Scientist: The target is a response regulatory domain-containing protein from Verrucomicrobiota, possibly just one domain of it, and the binder is a nanobody.

Target sequence: MTKPLALVFYENLLPGSQIINRLTDLNYRVLSFHDSYLIEDQAEREKPLVVIADLTSRKTDVCAAIKKLKENPATQHVPVLAFTSQKNVELQTAAREAGATLVASDTVILDQLPQLLEQALHLD

Starting nanobody: QVQLQESGGGLVQPGGSLRLSCAASGRTSSKPRWSWFRQAPGKEREFVATAYFAYGHIFYADSVQGRFTVSRDNAKNTVYLQMNSLKPEDTAVYYCAIKQRGSDLEVRTYWGQGTQVTVSS

Structure prediction before any mutation:
């Protein structure tokens, strides 16, 4: 079976590595990286089914990266499932405003990844 | 609240071709997942193909890759499975399915009734 590709941006090994393991168990190919400024370029080159993005970053503005992805005609269709390593209402709101398809907490994304993927893929 | 009806099945010789149709009636969402499955007598239902047309992605089982092609028409209420280079192992009842978000916001799968494909010399 050909496998769908997920791009995963994260800076924190946990829960980042656990999410990768869960995606592999769901028969996704995974390409991960640690620089949010690469999200748009990687999505345009690799043409993933979904982008999963850790909003918790001390070095980069992940919401600005999501916005650039959604402003690029070549990548704007790709659903974005965003999460934060701690429940931060400000980051969650900014991610939704930047165009994230769904926003989850660290615990919710780990516990409910299959359901969140289903929802993200069927939302506009 | 969508109903699916497959058609286009029949008897064909090895090496032949058939095109199956899956017509949807009722509500279809903007980003559905269309799938084809098949079930031979005495066997479990087997994945054939999945299409995310809104995202431009179509995935095939290894057993049909390169021989089967999924497409849709411009009306987007009908999906096709073009089956080429058919083999006796392709003999099965073929089902289409649509997975979509309903008006109640729940994601559900809806199945057609199936159409028989028989490949025999």
């Amino acid at each position: 079976m050909t496998k769908p590709l997920a791009l995963v941006f994260y800076e924190n090994l946990l829960p980042g590595s656990q999410i990768i393991n869960r995606l592999t168990d769901l028969n996704y190919r995974v390409l991960s990286f640690h620089d949010s400024y690469l999200i748009e370029d990687q999505a345009e080159r690799e043409k993933p089914l979904v982008v999963i993005a850790d909003l918790t970053s001390r070095k980069t503005d992940v919401c600005a990266a999501i916005k650039k992805l959604k402003e690029n005609p070549a990548t704007q269709h790709v659903p974005v499932l965003a999460f934060t390593s701690q429940k931060n209402v400000e980051l969650q709101t900014a991610a939704r405003e930047a165009g994230a398809t769904l926003v989850a907490s660290d615990t919710v994304i780990l516990d409910q990844l299959p359901q969140l993927l289903e929802q993200a893929l069927h939302l506009d | 609240q969508v109903q699916l009806q497959e058609s286009g099945g029949g008897l064909v010789q090895p090496g032949g071709s058939l095109r199956l149709s899956c017509a949807a009636s009722g509500r279809t969402s903007s980003k559905p997942r269309w799938s084809w499955f098949r079930q031979a007598p005495g066997k479990e239902r087997e994945f054939v193909a999945t299409a995310y047309f809104a995202y431009g992605h179509i995935f095939y089982a290894d057993s049909v890759q390169g021989r089967f092609t999924v497409s849709r028409d411009n009306a987007k209420n009908t999906v096709y499975l073009q089956m080429n280079s058919l083999k006796p192992e392709d003999t099965a009842v073929y089902y289409c399915a649509i997975k979509q978000r309903g008006s109640d916001l729940e994601v559900r799968t809806y199945w057609g009734q199936g159409t028989q494909v028989t490949v025999s010399s």

Numbering each chain sequentially, without an antibody scheme, how does this design sit?

Colleague: All the structures and binding effects here come from computation rather than measurement. In the binder's CDR2, Y52 and Y55 lie against target L49 and L121, with H57 and F59 alongside. Framework residues F47, Y60 and D62 meet the target's N-terminus. Near the target's C-terminus, binder R33 and K99 form salt bridges with target E118, while binder K31, R101 and V107 gather around the target's H122 to D124 stretch. This is our parent until a mutant outranks it.

Scientist: What does Y52S do in the binder's CDR2?

Colleague: It is predicted to diminish binding sharply. The tyrosine rests on target L49 and L121, and with serine no reliable pose emerges. Serine is probably too small to cover those leucines.

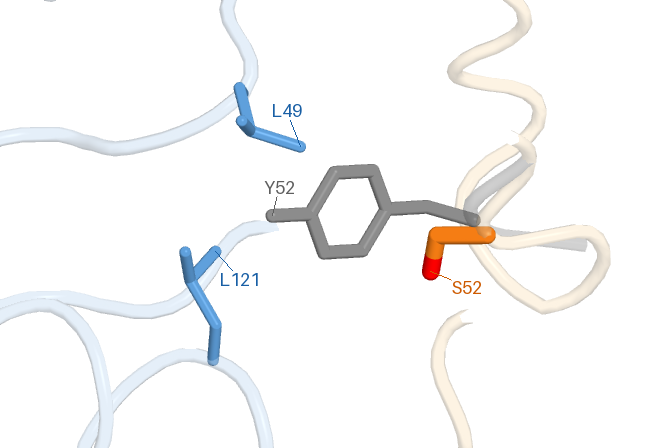
Y52S laid onto the parent's pose near target L49 and L121, with the old side chain gray, the new one orange and target residues blue. Throughout, dashed lines are the polar contacts of just the one model drawn; the text counts only contacts that most of the models share.

Scientist: And K31H, in CDR1?

Colleague: That mutant ranks worse. Lysine touches target H122, L123 and D124 and hydrogen-bonds to the L123 backbone. Histidine loses that bond and the D124 contact. Binder K99 and R101 gain hydrogen bonds to target H122, but R101 leaves target L123. Lysine's reach may suit this tail better.

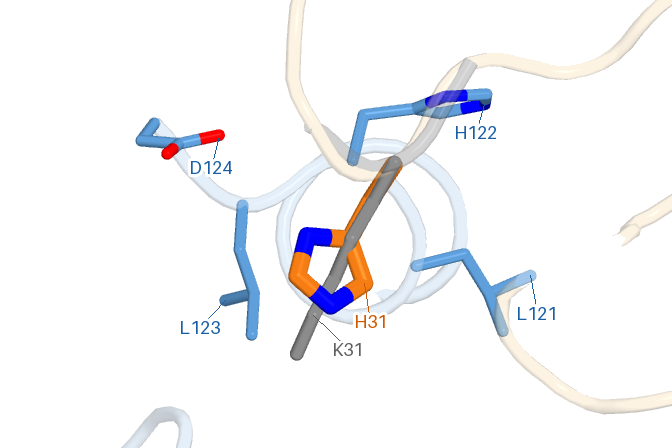
K31H beside target L121, H122, L123 and D124.

Scientist: How about R101L, in CDR3?

Colleague: Predicted binding is greatly reduced. Arginine leans on target L123, and although leucine might seem a natural partner, the mutant cannot be placed with confidence. Arginine's length or charge may matter.

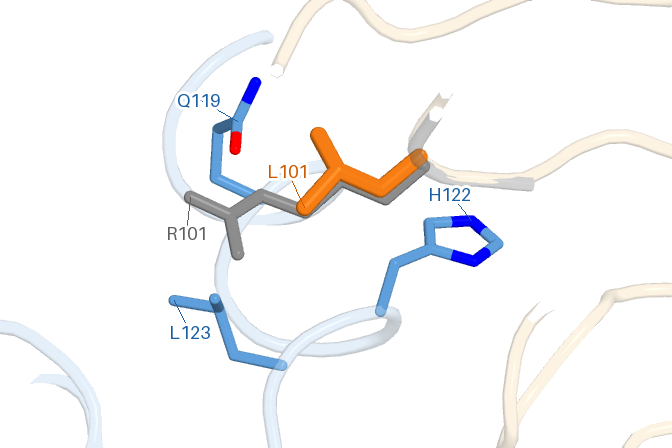
R101L overlaid on the parent's pose, with target Q119, H122 and L123.

Scientist: What happens with R101I?

Colleague: It also scores far below the parent, with no dependable pose. A hydrophobic side chain alone apparently cannot replace arginine beside target L123.

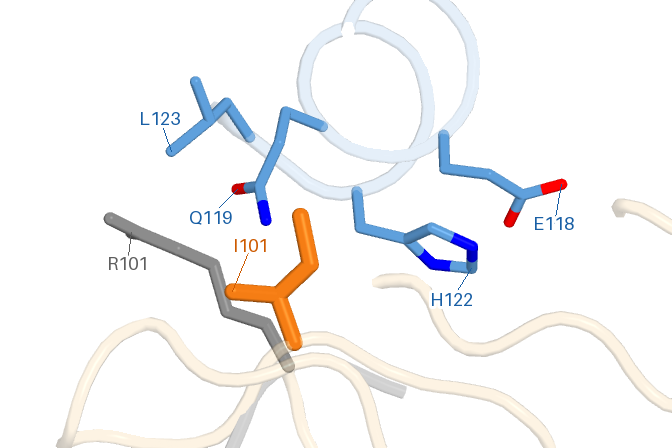
R101I set onto the parent's pose near target E118, Q119, H122 and L123.

Scientist: What does K31I give?

Colleague: It is expected to be a much weaker binder, and its placement is uncertain. Isoleucine lacks the amine that lysine offers to the backbone of target L123, and has no charge to complement the acidic D124 next to it.

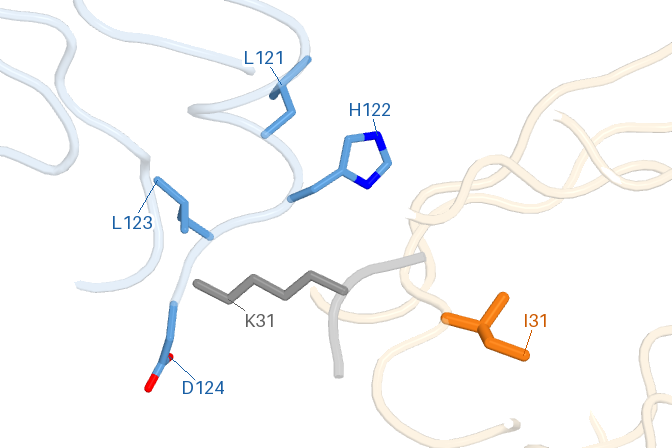
K31I on the parent's pose, with target L121 through D124.

Scientist: How does the CDR2 pair Y52D/F59Y fare?

Colleague: It ranks far worse, without a trustworthy pose. In the parent, Y52 covers target L49 and L121, and F59 lies along target T2, K3 and P4. A carboxylate beside leucines is a plausible cost, but the swaps cannot be judged separately.

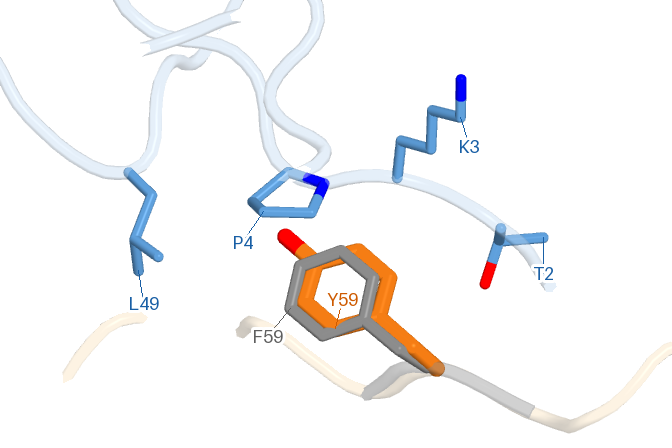
F59Y placed on the parent's pose beside target T2, K3, P4 and L49.

Scientist: And Y52E by itself?

Colleague: Predicted binding is again greatly reduced, and no convincing complex forms. Glutamate is longer than aspartate, but it still brings a charge where target L49 and L121 seem to favor a broad, largely nonpolar ring.

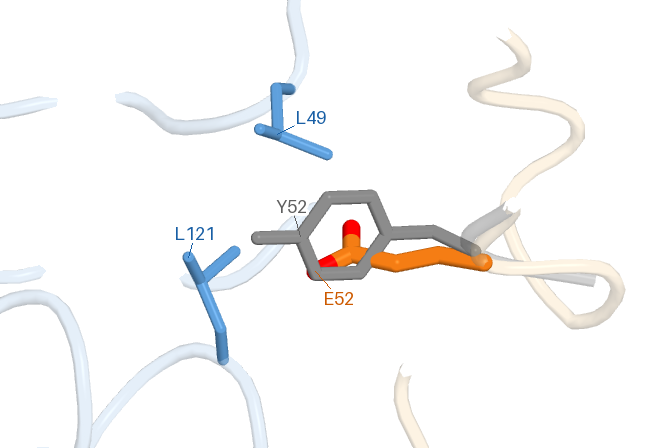
Y52E overlaid on the parent's pose, with target L49 and L121.

Scientist: What about K31R/V107P, spanning CDR1 and CDR3?

Colleague: The pair scores far below the parent. Arginine retains lysine's hydrogen bonds to target H122 and L123 but no longer nestles against L123. Proline touches target H122, as valine does. These modest differences neither explain the drop nor show which swap causes it.

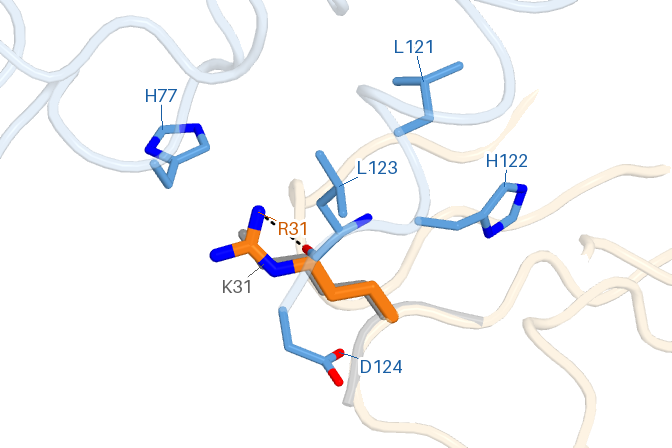
K31R with target H77 and L121 through D124.

Scientist: What comes of Y55L/R101N, in CDR2 and CDR3?

Colleague: It is predicted to diminish binding severely, leaving the pose unresolved. The parent's Y55 fits among target L49, H77, P79 and L121 and hydrogen-bonds to the L121 backbone. Leucine has neither ring nor hydroxyl, and asparagine lacks arginine's reach toward target L123. Either swap could contribute.

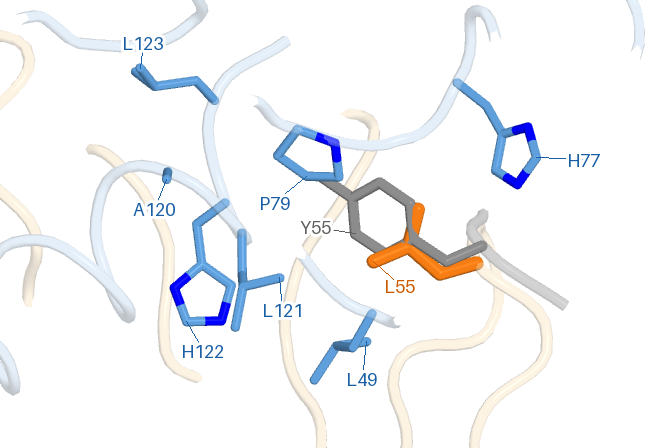
Y55L among target L49, H77, P79 and L121.

Scientist: How does K31V compare?

Colleague: It ranks far worse and has no reliable placement. Like isoleucine, valine cannot supply a side-chain hydrogen bond to target L123. No replacement tried at position 31 matches lysine in this parent, perhaps because its slender, charged side chain fits the target's tail.

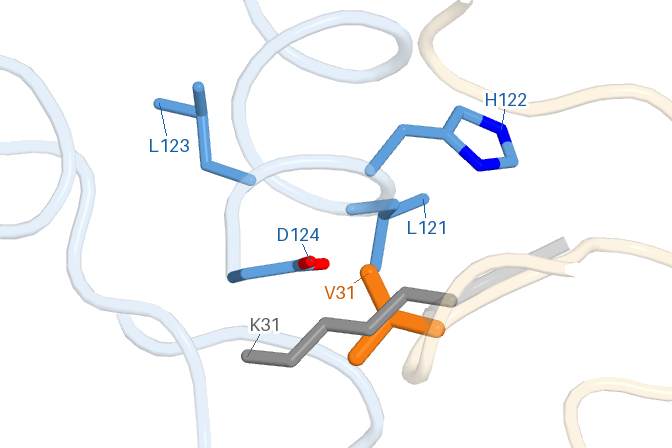
K31V set onto the parent's pose near target L121 through D124.

Scientist: What about R33S/L105P, in CDR1 and CDR3?

Colleague: Predicted binding is improved, so this becomes the parent. Position 33 trades its salt bridge with target E118 for a hydrogen bond and close contact with target H122. Position 105 only grazes target Q119, before and after, though proline could stiffen the loop.

The neighbors adjust too. Binder S30 gains a backbone hydrogen bond to target D124, binder H57 bonds to the backbone of target P48, and binder F59 reaches target L49. Meanwhile, binder K31 loses its hydrogen bonds to target H122 and L123 and its packing against L123. The interface may settle better overall, but neither swap alone can take the credit.

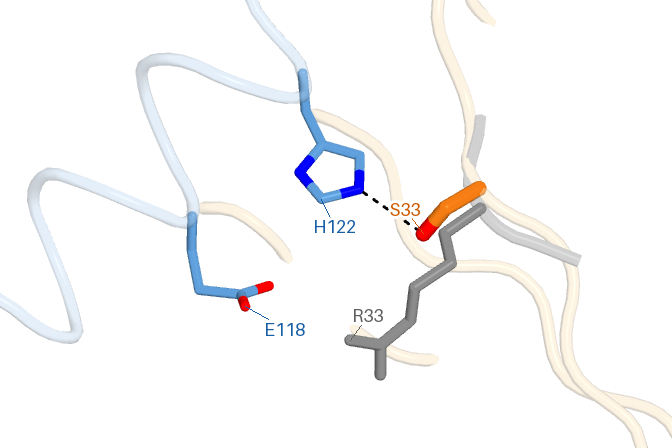
R33S with target E118 and H122.

Scientist: On that parent, what does H57Y/K99S do?

Colleague: The mutant is expected to be a much weaker binder. In CDR2, histidine's bonds to the target backbone at K47 and P48 give way to a tyrosine bond at L5, with the ring against target P4, P48 and L49. In CDR3, S99 makes a backbone hydrogen bond to target H122, but the salt bridge to target E118 disappears. Binder S30 also loses its backbone bond to target D124, and binder F59 leaves target K3 and L49. The losses seem to outweigh the gains, though each swap's share is unknown.

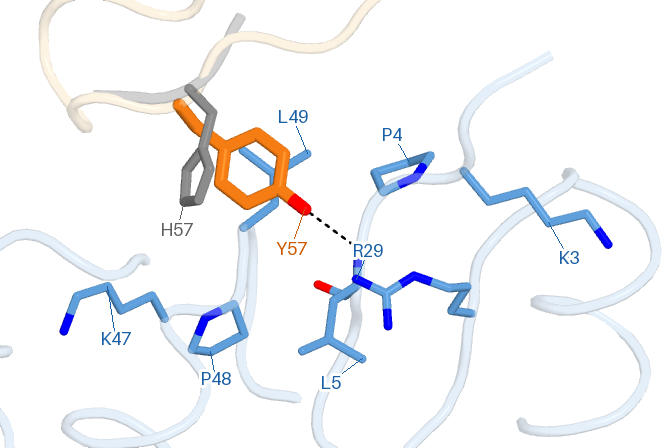
H57Y near target P4, L5, K47, P48 and L49.

Scientist: And Y55W, in CDR2?

Colleague: It scores far below the parent. Yet tryptophan keeps tyrosine's contacts with target L49, H77, P79 and L121, including the backbone bond. Elsewhere, binder K31 comes away from target H122 and binder V107 from target E118. The larger ring may nudge the other loops, but the contacts hardly account for such a drop.

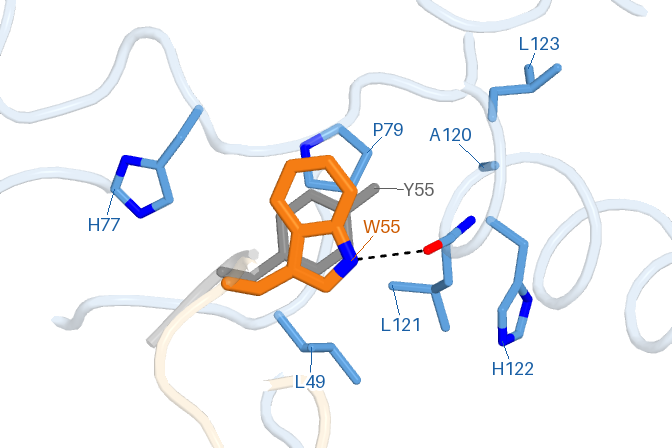
Y55W among target L49, H77, P79 and L121.

Scientist: What is the effect of S33N, in CDR1?

Colleague: Predicted binding is sharply reduced. Serine sits against target H122 and hydrogen-bonds to it, whereas asparagine merely brushes it. Binder K31 recovers its bonds to target H122 and L123, while binder D62 stops resting against target M1. Serine's compact shape may be what fits here.

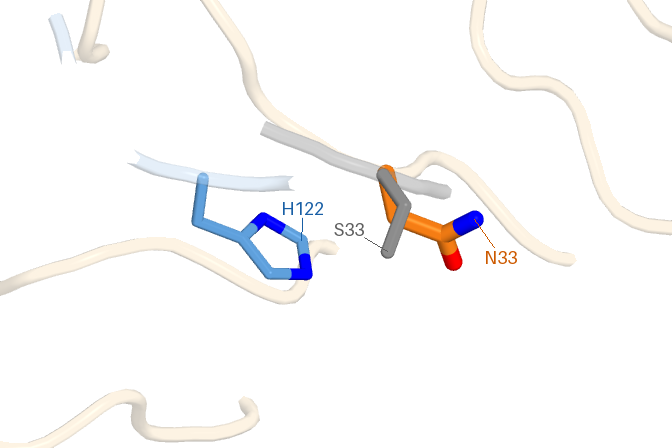
S33N beside target H122.

Scientist: How does Y52H fare?

Colleague: It ranks far worse, with no credible pose. Histidine is aromatic, but smaller and more polar than tyrosine. As with serine and the acidic replacements, it probably covers target L49 and L121 poorly.

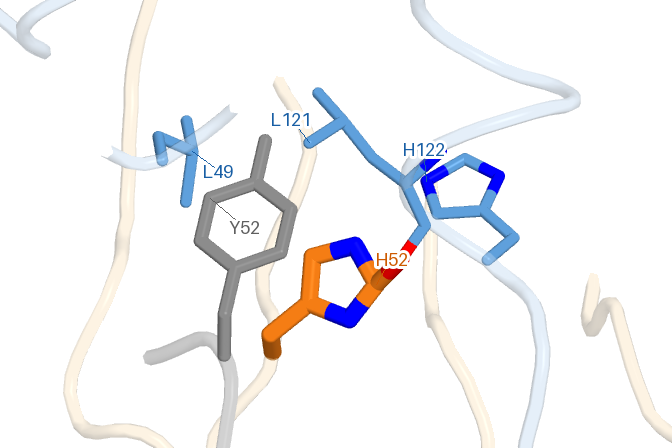
Y52H laid onto the parent's pose near target L49, L121 and H122.

Scientist: What about V107P alone, in CDR3?

Colleague: It is predicted to boost binding and is carried forward. Proline keeps valine's contacts with target E118, Q119 and H122. Binder E106 gains a hydrogen bond to target Q119, while binder K31 loses its packing against target H122. Proline may hold the loop in a shape that presents E106 to the helix. The poor result for K31R/V107P could therefore reflect K31R or the different parent.

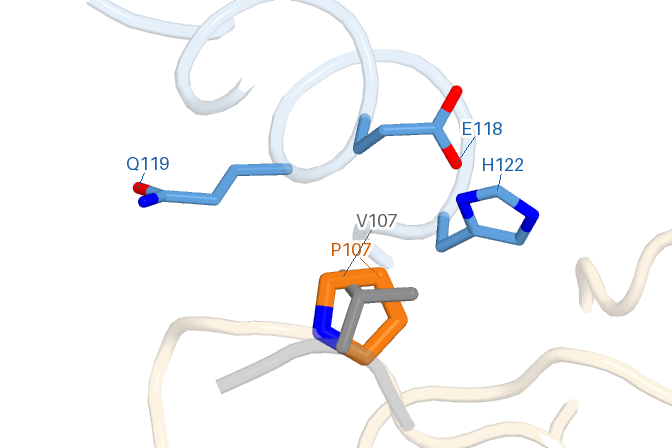
V107P with target E118, Q119 and H122.

Scientist: Which design comes out best overall?

Colleague: R33S/L105P/V107P, which ranks far better than the starting design and has a confidently predicted interface.

Its sequence: QVQLQESGGGLVQPGGSLRLSCAASGRTSSKPSWSWFRQAPGKEREFVATAYFAYGHIFYADSVQGRFTVSRDNAKNTVYLQMNSLKPEDTAVYYCAIKQRGSDPEPRTYWGQGTQVTVSS

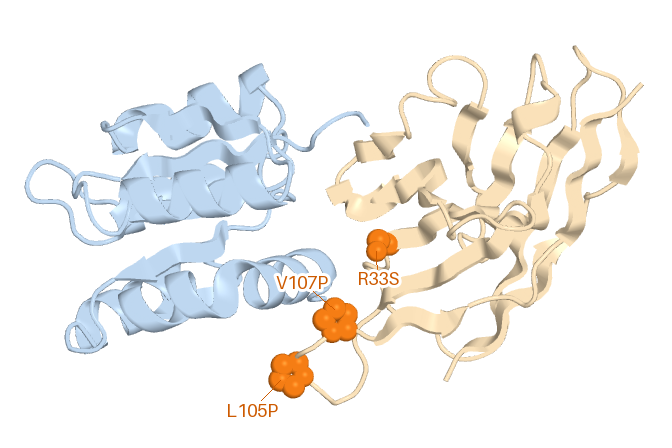
The whole final complex, with the target pale blue, the binder pale orange and the side chains changed by R33S/L105P/V107P as orange spheres.

Scientist: So what does this target want from a binder?

Colleague: The predictions favor tyrosines at binder positions 52 and 55 over the hydrophobic patch around target L49 and L121. Beside them, binder H57 bonds to the target's backbone, and binder F47, F59, Y60 and D62 hold its N-terminus.

Along the target's last helix and tail, they favor a small hydroxyl side chain at binder 33 facing target H122, with binder S30 bonding to target D124. Long, positive side chains remain at binder 99 and 101, meeting target E118 and L123 respectively. Proline suits binder 107 in this setting, with neighboring E106 reaching target Q119, while binder P105 is never assessed alone.

They argue against small, acidic or more polar replacements at binder 52, tryptophan at 55, asparagine at 33, and branched hydrophobic residues at 101. Lysine is also the safer choice at 31, although that evidence comes from the starting design, before its contacts recede.